Q: The target is the ribonuclease P protein component from a Gammaproteobacteria bacterium, with this sequence: MKIPALVGKKDFDNVFKNSDTSFSSGPFVVILKKNEISSARTGIIIQKKFVKLAVNRNYIKRKFREIIMRSKLNSYDAILMVKNKIEEFDKLKIKKNFIDLESKIEKI

The starting minibinder is: QEYDDFDNFSLEEQLEIFESLLEKAKAKKIDDDNFEILEILYKILKEKGASSFADVEAKYESIKAEYKAKKQ

The predicted pose of the binder on its target:
């Protein structure tokens, strides 16, 4: 079975209500909650006002899923939020943010 | 697969998630990180507007004022 997404509002609600830890890098916040299944699940919160183009929102989603898949967090629900506008969508800066986030995930 | 995007939830579903965080904050479990999350969700929902948002906004503003008082 592949890494499933967070699919219901109850799953998002549980991560928000009962999160174990959160951390940020640049415009990104990651929120983690240990789950009772042997699989990571990912959720995304990106306001269109902060990242206008769908292609850029999909890029962020893919990068987040990639770092979670590479991680040892195979029993965590993980939400990524974008907390402010990304004025210039610079993939080099975004990649650096995700490298930083991946480093923080490794310390969990 | 396609269901991991918060924007795919209805406005009412998004509001329910926000209200859950408000309940956590009332129980005095809000810390700096959780308040930042609450603030982000509030801004998202305020722009989208729901018919019942006014009640939730009053609760948020009360929690925000209490949080700021503790920080000052």

A: Every structure and binding effect here, however plausible, is computed rather than measured.

Q: Do Q1Y and F9Q strengthen the binder's hold on the target?

A: No, predicted binding gets weaker. The binder's loop residue Phe9 lies against the target's Val7, Gly8, Lys9 and Phe12, while Gln1 makes no lasting contact. The candidate cannot be placed reliably, so its new contacts are unknown. Trading an aromatic ring for a polar amide may cost that packing, though Q1Y could also contribute.

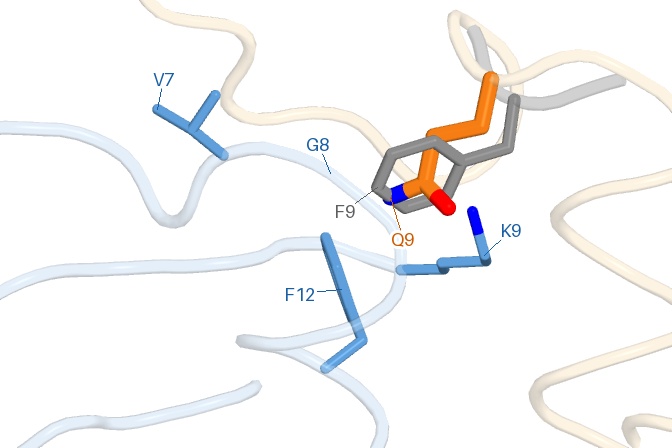
F9Q beside the target's Val7, Gly8, Lys9 and Phe12, with the old side chain gray, the new one orange and target residues blue. Dashes in these pictures mark polar contacts in a single prediction; the text counts only contacts that most of the models share.

Q: Are D4E, L21T and K24H harmful or helpful to the complex?

A: Harmful, by prediction. In the parent, loop residue Asp4 rests on the target's Ala5. On the first helix, Leu21 grazes target Phe16, and Lys24 lies along target Lys17 and hydrogen-bonds to its backbone. No dependable arrangement emerges for the candidate, and no single edit can be blamed.

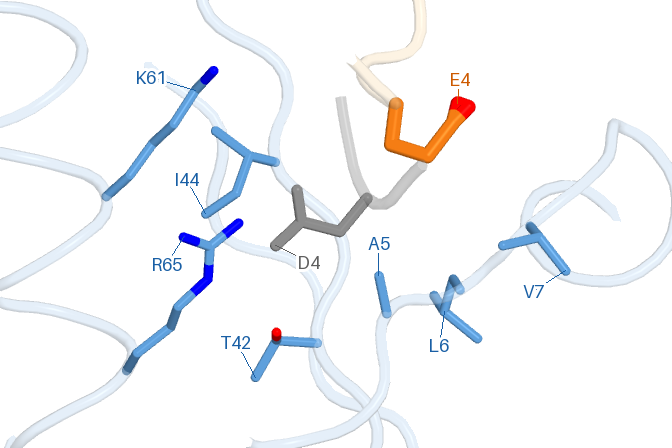
D4E with the target's Ala5, Lys61 and Arg65.

Q: Do Y3F and E36Y strengthen or weaken the complex?

A: They are predicted to weaken it, leaving the binder's position uncertain. Its Tyr3 only brushes target Ala5, while Glu36, on the second helix, forms a salt bridge with target Lys83. Tyrosine cannot supply that negative charge, a possible cause, although Tyr3 loses its hydroxyl at the same time.

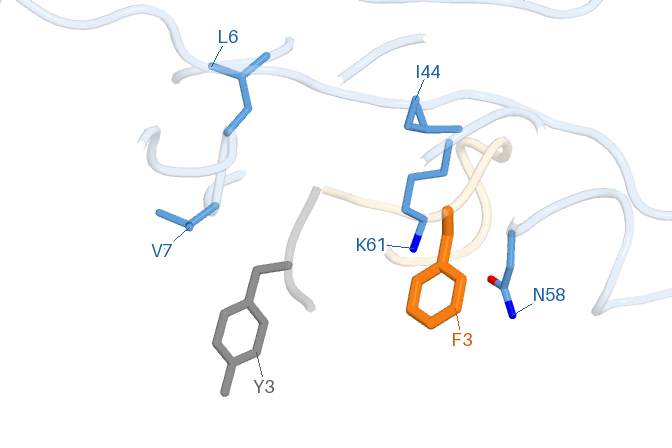
Y3F overlaid on the parent's pose, with the target's Leu6, Val7 and Ile44.

Q: Would a candidate with E16R and L21Q be preferred over the parent?

A: No, the parent is expected to bind better. Its Glu16 pairs with the target's Lys9, and arginine would put like charges together. Glutamine also makes the binder's position 21 polar beside target Phe16. Either could hurt, but there is no trustworthy model of the new contacts.

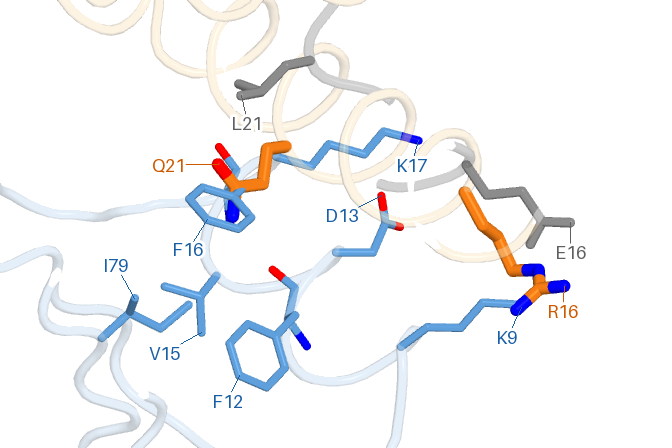
L21Q and E16R overlaid on the parent's pose, with the target's Lys9, Phe16 and Lys17.

Q: Do I40F and E47L make this a weaker binder?

A: Yes, weaker in the prediction, with no clear docking position. On the parent's second helix, Ile40 fits against target Met81 and Lys83, and Glu47 forms a salt bridge with target Lys49. Phenylalanine may crowd the first site, and leucine gives up the charge at the second.

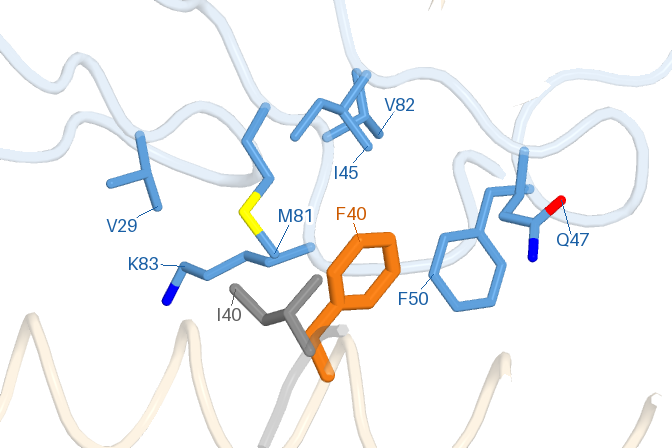
I40F with the target's Met81, Val82 and Lys83.

Q: Do Q1I and F6L tighten the binder's grip?

A: No, the computed grip loosens. The binder's Gln1 has no stable partner, but Phe6 nestles against target Phe12 and Ile45, with a backbone hydrogen bond to target Ile44. Leucine might fill this hydrophobic site less well, though the edits are not separated and the candidate's placement is unresolved.

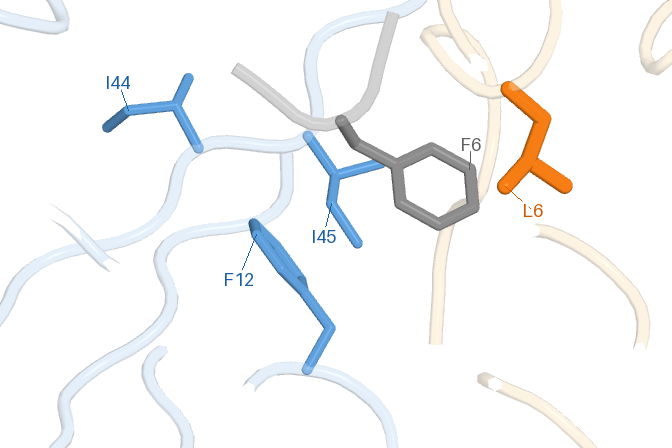
F6L overlaid on the parent's pose, with the target's Phe12, Ile44 and Ile45.

Q: Do I37Y and I44D harm or help the complex?

A: The prediction is that they harm it. The binder's Ile37 sits on a greasy patch of target Phe16, Ile31 and Met81, and its Ile44 leans on target Gln47. A bulky tyrosine and a charged aspartate plausibly disrupt that packing, but the model is too uncertain to show how.

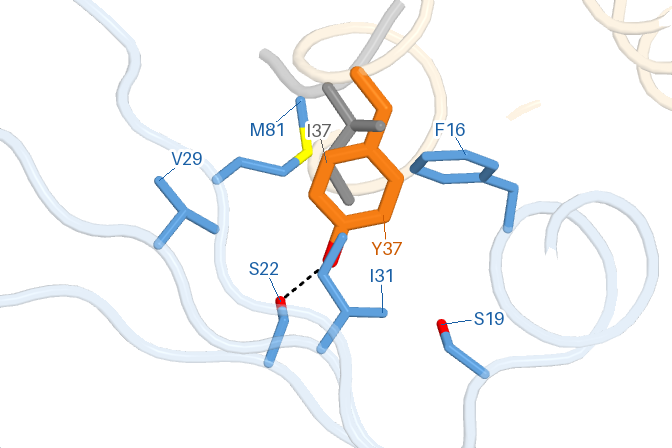
I37Y with the target's Phe16, Ile31 and Met81.

Q: Is the complex stronger or weaker with D5R and F9Y?

A: Weaker, as modelled, and without a convincing pose. The binder's Asp5 skims target Ile44 and Lys61, so arginine could bring repulsion from that lysine. Tyrosine keeps the ring of binder Phe9 but adds a hydroxyl that may not suit the site around target Val7 and Phe12.

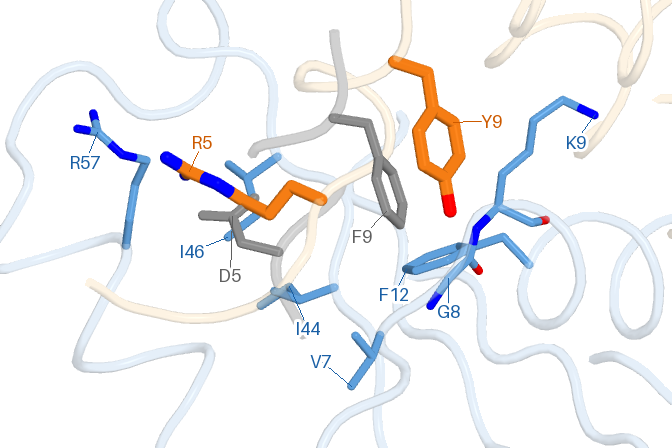
F9Y and D5R with the target's Val7, Lys9, Phe12 and Ile44.

Q: Would D5S, D7L and K43S together be preferred over the parent?

A: Yes, this candidate is predicted to bind far better and becomes the parent. All three old side chains make only glancing contact. Now the binder's Ser5 rests on target Val7, Leu7 packs against target Ile45, and Ser43 hydrogen-bonds to target Gln47 and Lys49. Binder Tyr3 also gains hydrogen bonds to the backbone of target Ile3 and Ile44, although Glu16 loses its packing on target Lys9. Uncharged loop residues probably suit this hydrophobic surface better than aspartates, but the edits share the credit.

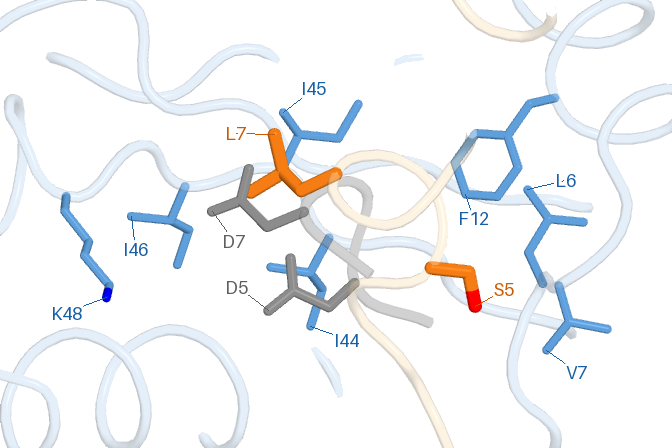
D5S and D7L with the target's Val7, Ile45 and Ile46.

Q: Do D4E and D33L weaken the binder?

A: No, they make it a stronger predicted binder, and both are carried forward. The parent's Asp4 now forms a salt bridge with target Lys61, which Glu4 preserves. On the second helix, Leu33 gives up the aspartate's hydrogen bond to target Ser24 but extends its packing from target Ser22 to Phe23 and Val29. That nonpolar contact may explain the gain, along with new packing of binder Glu2 and Tyr3 on target Ala5 and Lys2, respectively.

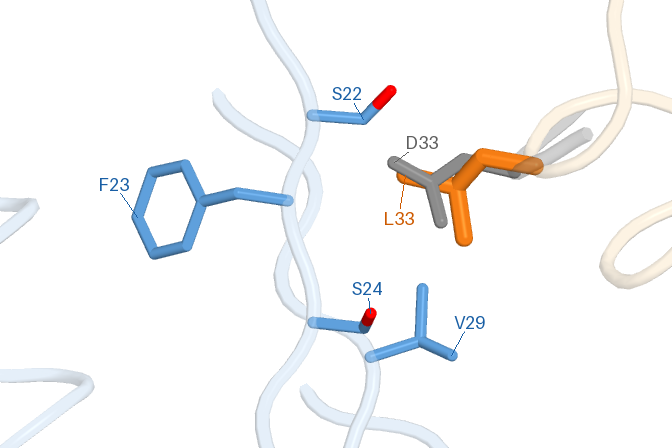
D33L with the target's Ser22, Phe23, Ser24 and Val29.

Q: Do E2N, K24H and I40V strengthen the binder's hold?

A: No, predicted binding stays roughly where it was, so the parent remains. The binder's Asn2 makes less contact with target Ala5 than glutamate does. His24 reproduces the lysine's contacts with target Lys17, and Val40 still reaches target Met81 and Lys83. Small gains and losses elsewhere appear to cancel.

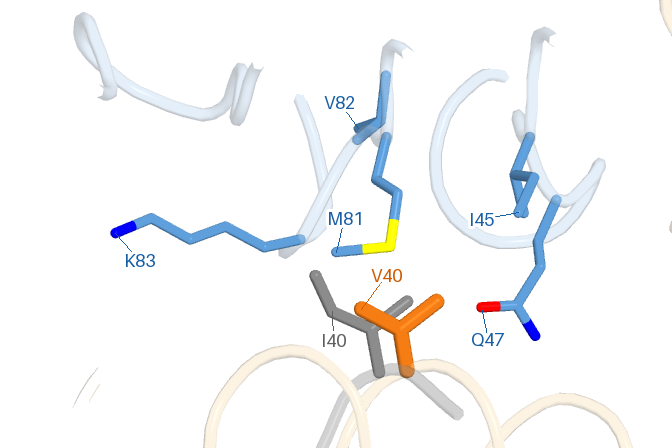
I40V with the target's Gln47, Met81 and Lys83.

Q: Are E13D and I40V harmful or helpful?

A: Neither; the computed effect is about neutral, and they are not kept. On the first helix, Asp13 adds a salt bridge to target Lys9, which Glu13 simply rests against, and Val40 retains the isoleucine's partners. The binder's Ser43 loses its hydrogen bond to target Lys49, perhaps offsetting the new charge pair.

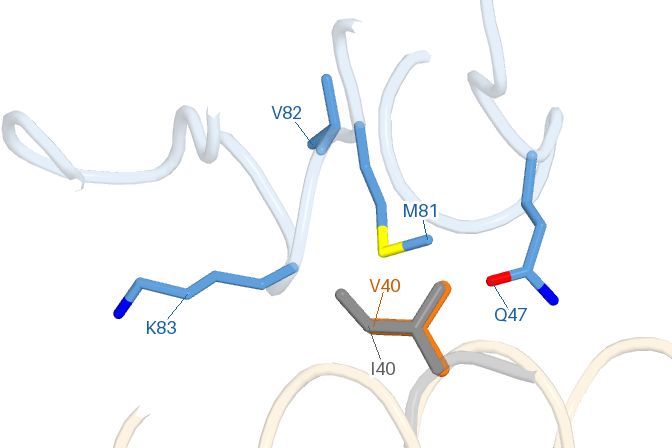
I40V with the target's Met81, Val82 and Lys83.

Q: Do L21V and K24H strengthen or weaken the complex?

A: They strengthen it in the prediction, giving a new parent. Where the binder's Leu21 only grazes target Phe16, Val21 settles against both Phe16 and Lys17, while His24 keeps the hydrogen bond to that lysine's backbone. Binder Leu33 shifts from target Phe23 and Val29 to Ile31. Since K24H also appears in a neutral candidate, the compact, nonpolar valine is the likelier contributor, though it is never tested alone.

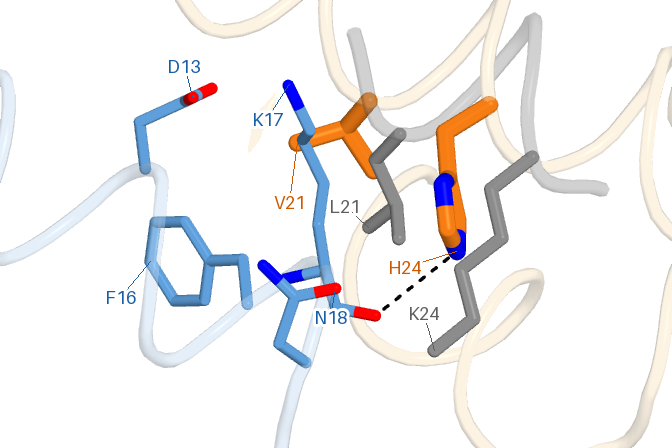
K24H and L21V with the target's Phe16 and Lys17.

Q: Would a candidate carrying L7A and E47D engage the target better than the parent?

A: No, its predicted binding is far worse. The binder's Ala7 no longer reaches target Ile45, and nearby Tyr3 loses its contacts with target Ile3 and Ala5. Asp47 swaps the glutamate's hydrogen bond to target Gln47 for a salt bridge with Lys49. The pattern suggests that Leu7 anchors the loop and that the salt bridge cannot compensate.

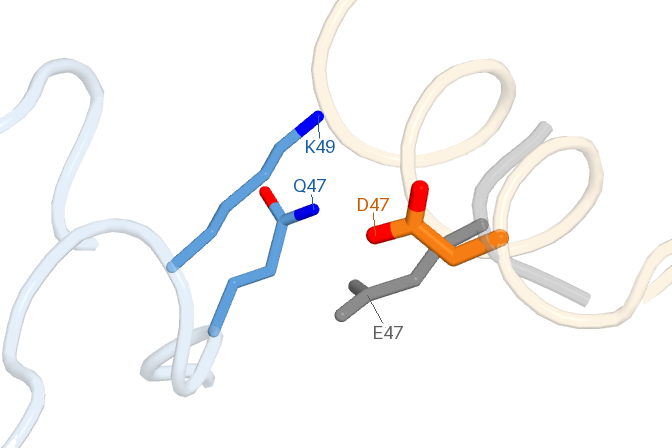
E47D with the target's Gln47 and Lys49.

Q: Do E16D, L33W and E47I make the binder weaker?

A: Yes, much weaker by prediction. The binder's Asp16 keeps the salt bridge to target Lys9. Trp33, however, abandons the leucine's packing on target Ser22 and Ile31 and hydrogen-bonds to the backbone of target Phe16 and Lys17, possibly because it is too large for the original site. Ile47 cannot make the glutamate's hydrogen bond to target Gln47, so both ends of the second helix change.

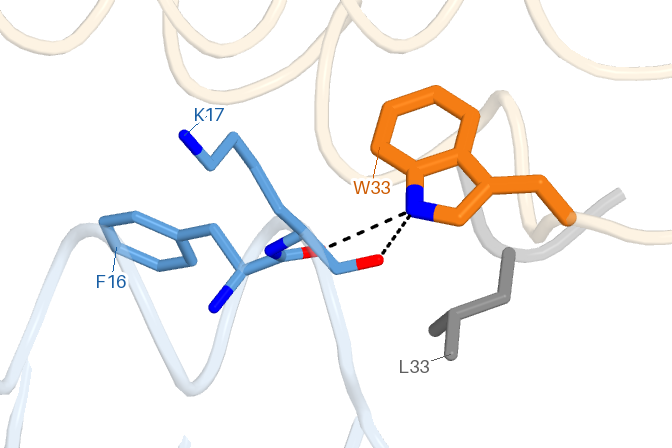
L33W with the target's Phe16 and Lys17, the parent overlaid on the candidate's pose.

Q: Do I40V and L41I improve the binder's hold?

A: No, modelled binding weakens. The binder's Val40 still meets target Met81 and Lys83, and Ile41, like leucine, meets target Phe16, so these contacts do not explain the drop. With I40V present in neutral candidates, suspicion falls on L41I, whose branching near the backbone may fit this helix less well.

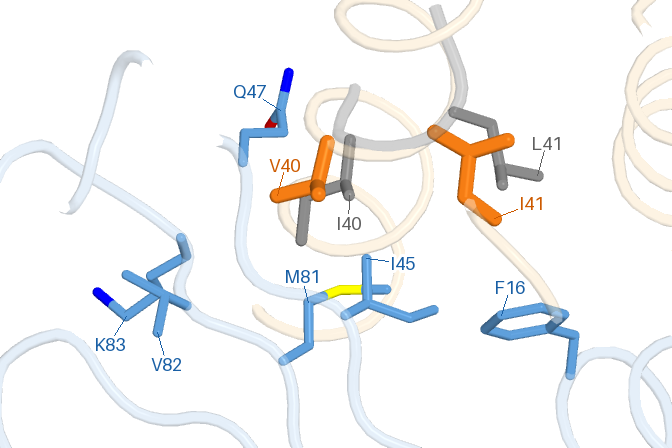
I40V and L41I with the target's Phe16, Met81 and Lys83.

Q: Are L7V, E36G and L41M harmful or helpful?

A: Harmful, the prediction says. The binder's shorter Val7 loses target Ile45, and Tyr3 loses its hydrogen bonds to target Ile3 and Ile44. Gly36 removes the salt bridge with target Lys83 and may loosen the helix, while Met41 stays on target Phe16. The loop's losses echo those with L7A, again suggesting that leucine's reach matters.

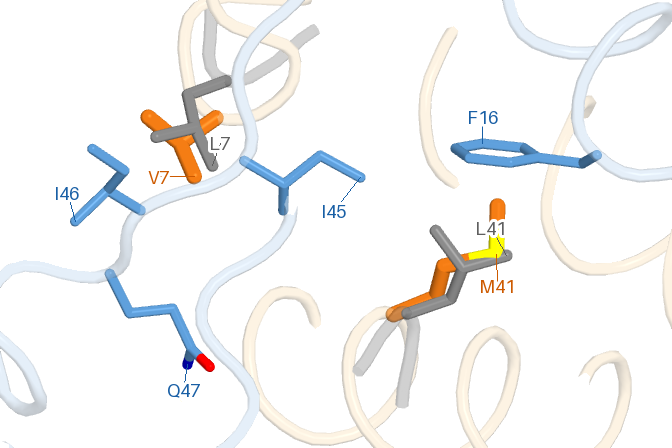
L7V and L41M with the target's Phe16, Ile45, Ile46 and Gln47.

Q: Which design is best overall?

A: The one combining D4E, D5S, D7L, L21V, K24H, D33L and K43S. It has a confidently modelled interface and is predicted to bind far better than the start: QEYESFLNFSLEEQLEIFESVLEHAKAKKIDDLNFEILEILYSILKEKGASSFADVEAKYESIKAEYKAKKQ

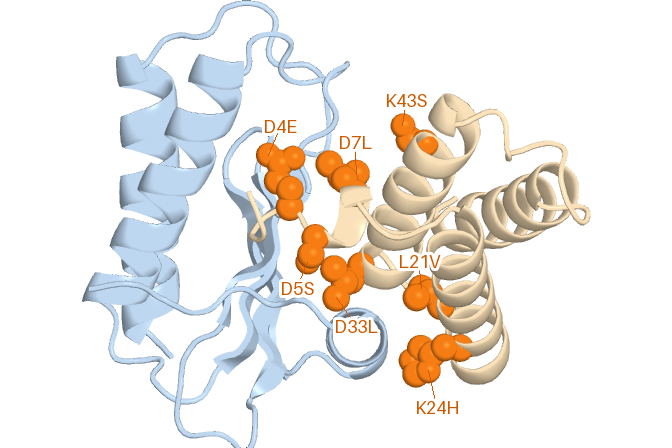
The final complex, with the target pale blue, the binder pale orange and side chains that differ from the start as orange spheres.

Q: What does this target want from a binder?

A: The predictions favor a loop with aromatic Tyr3, Phe6 and Phe9, a small Ser5 and a full-length Leu7, covering the target's Ile3, Val7, Phe12, Ile44 and Ile45. On the helices, they favor aliphatic binder residues at 17, 21, 37 and 41 around target Phe16, leucine at 33 near target Ile31, and isoleucine or valine at 40 against target Met81. Acidic binder residues at 4, 16 and 36 meet target Lys61, Lys9 and Lys83, while binder Ser43 and Glu47 hydrogen-bond to target Gln47.

The predictions disfavor shortening the binder's Leu7, replacing Phe6, Phe9 or Leu41, putting large aromatics at 33, 37 or 40, and removing those acidic partners. Because edits always come in groups, each preference is an inference.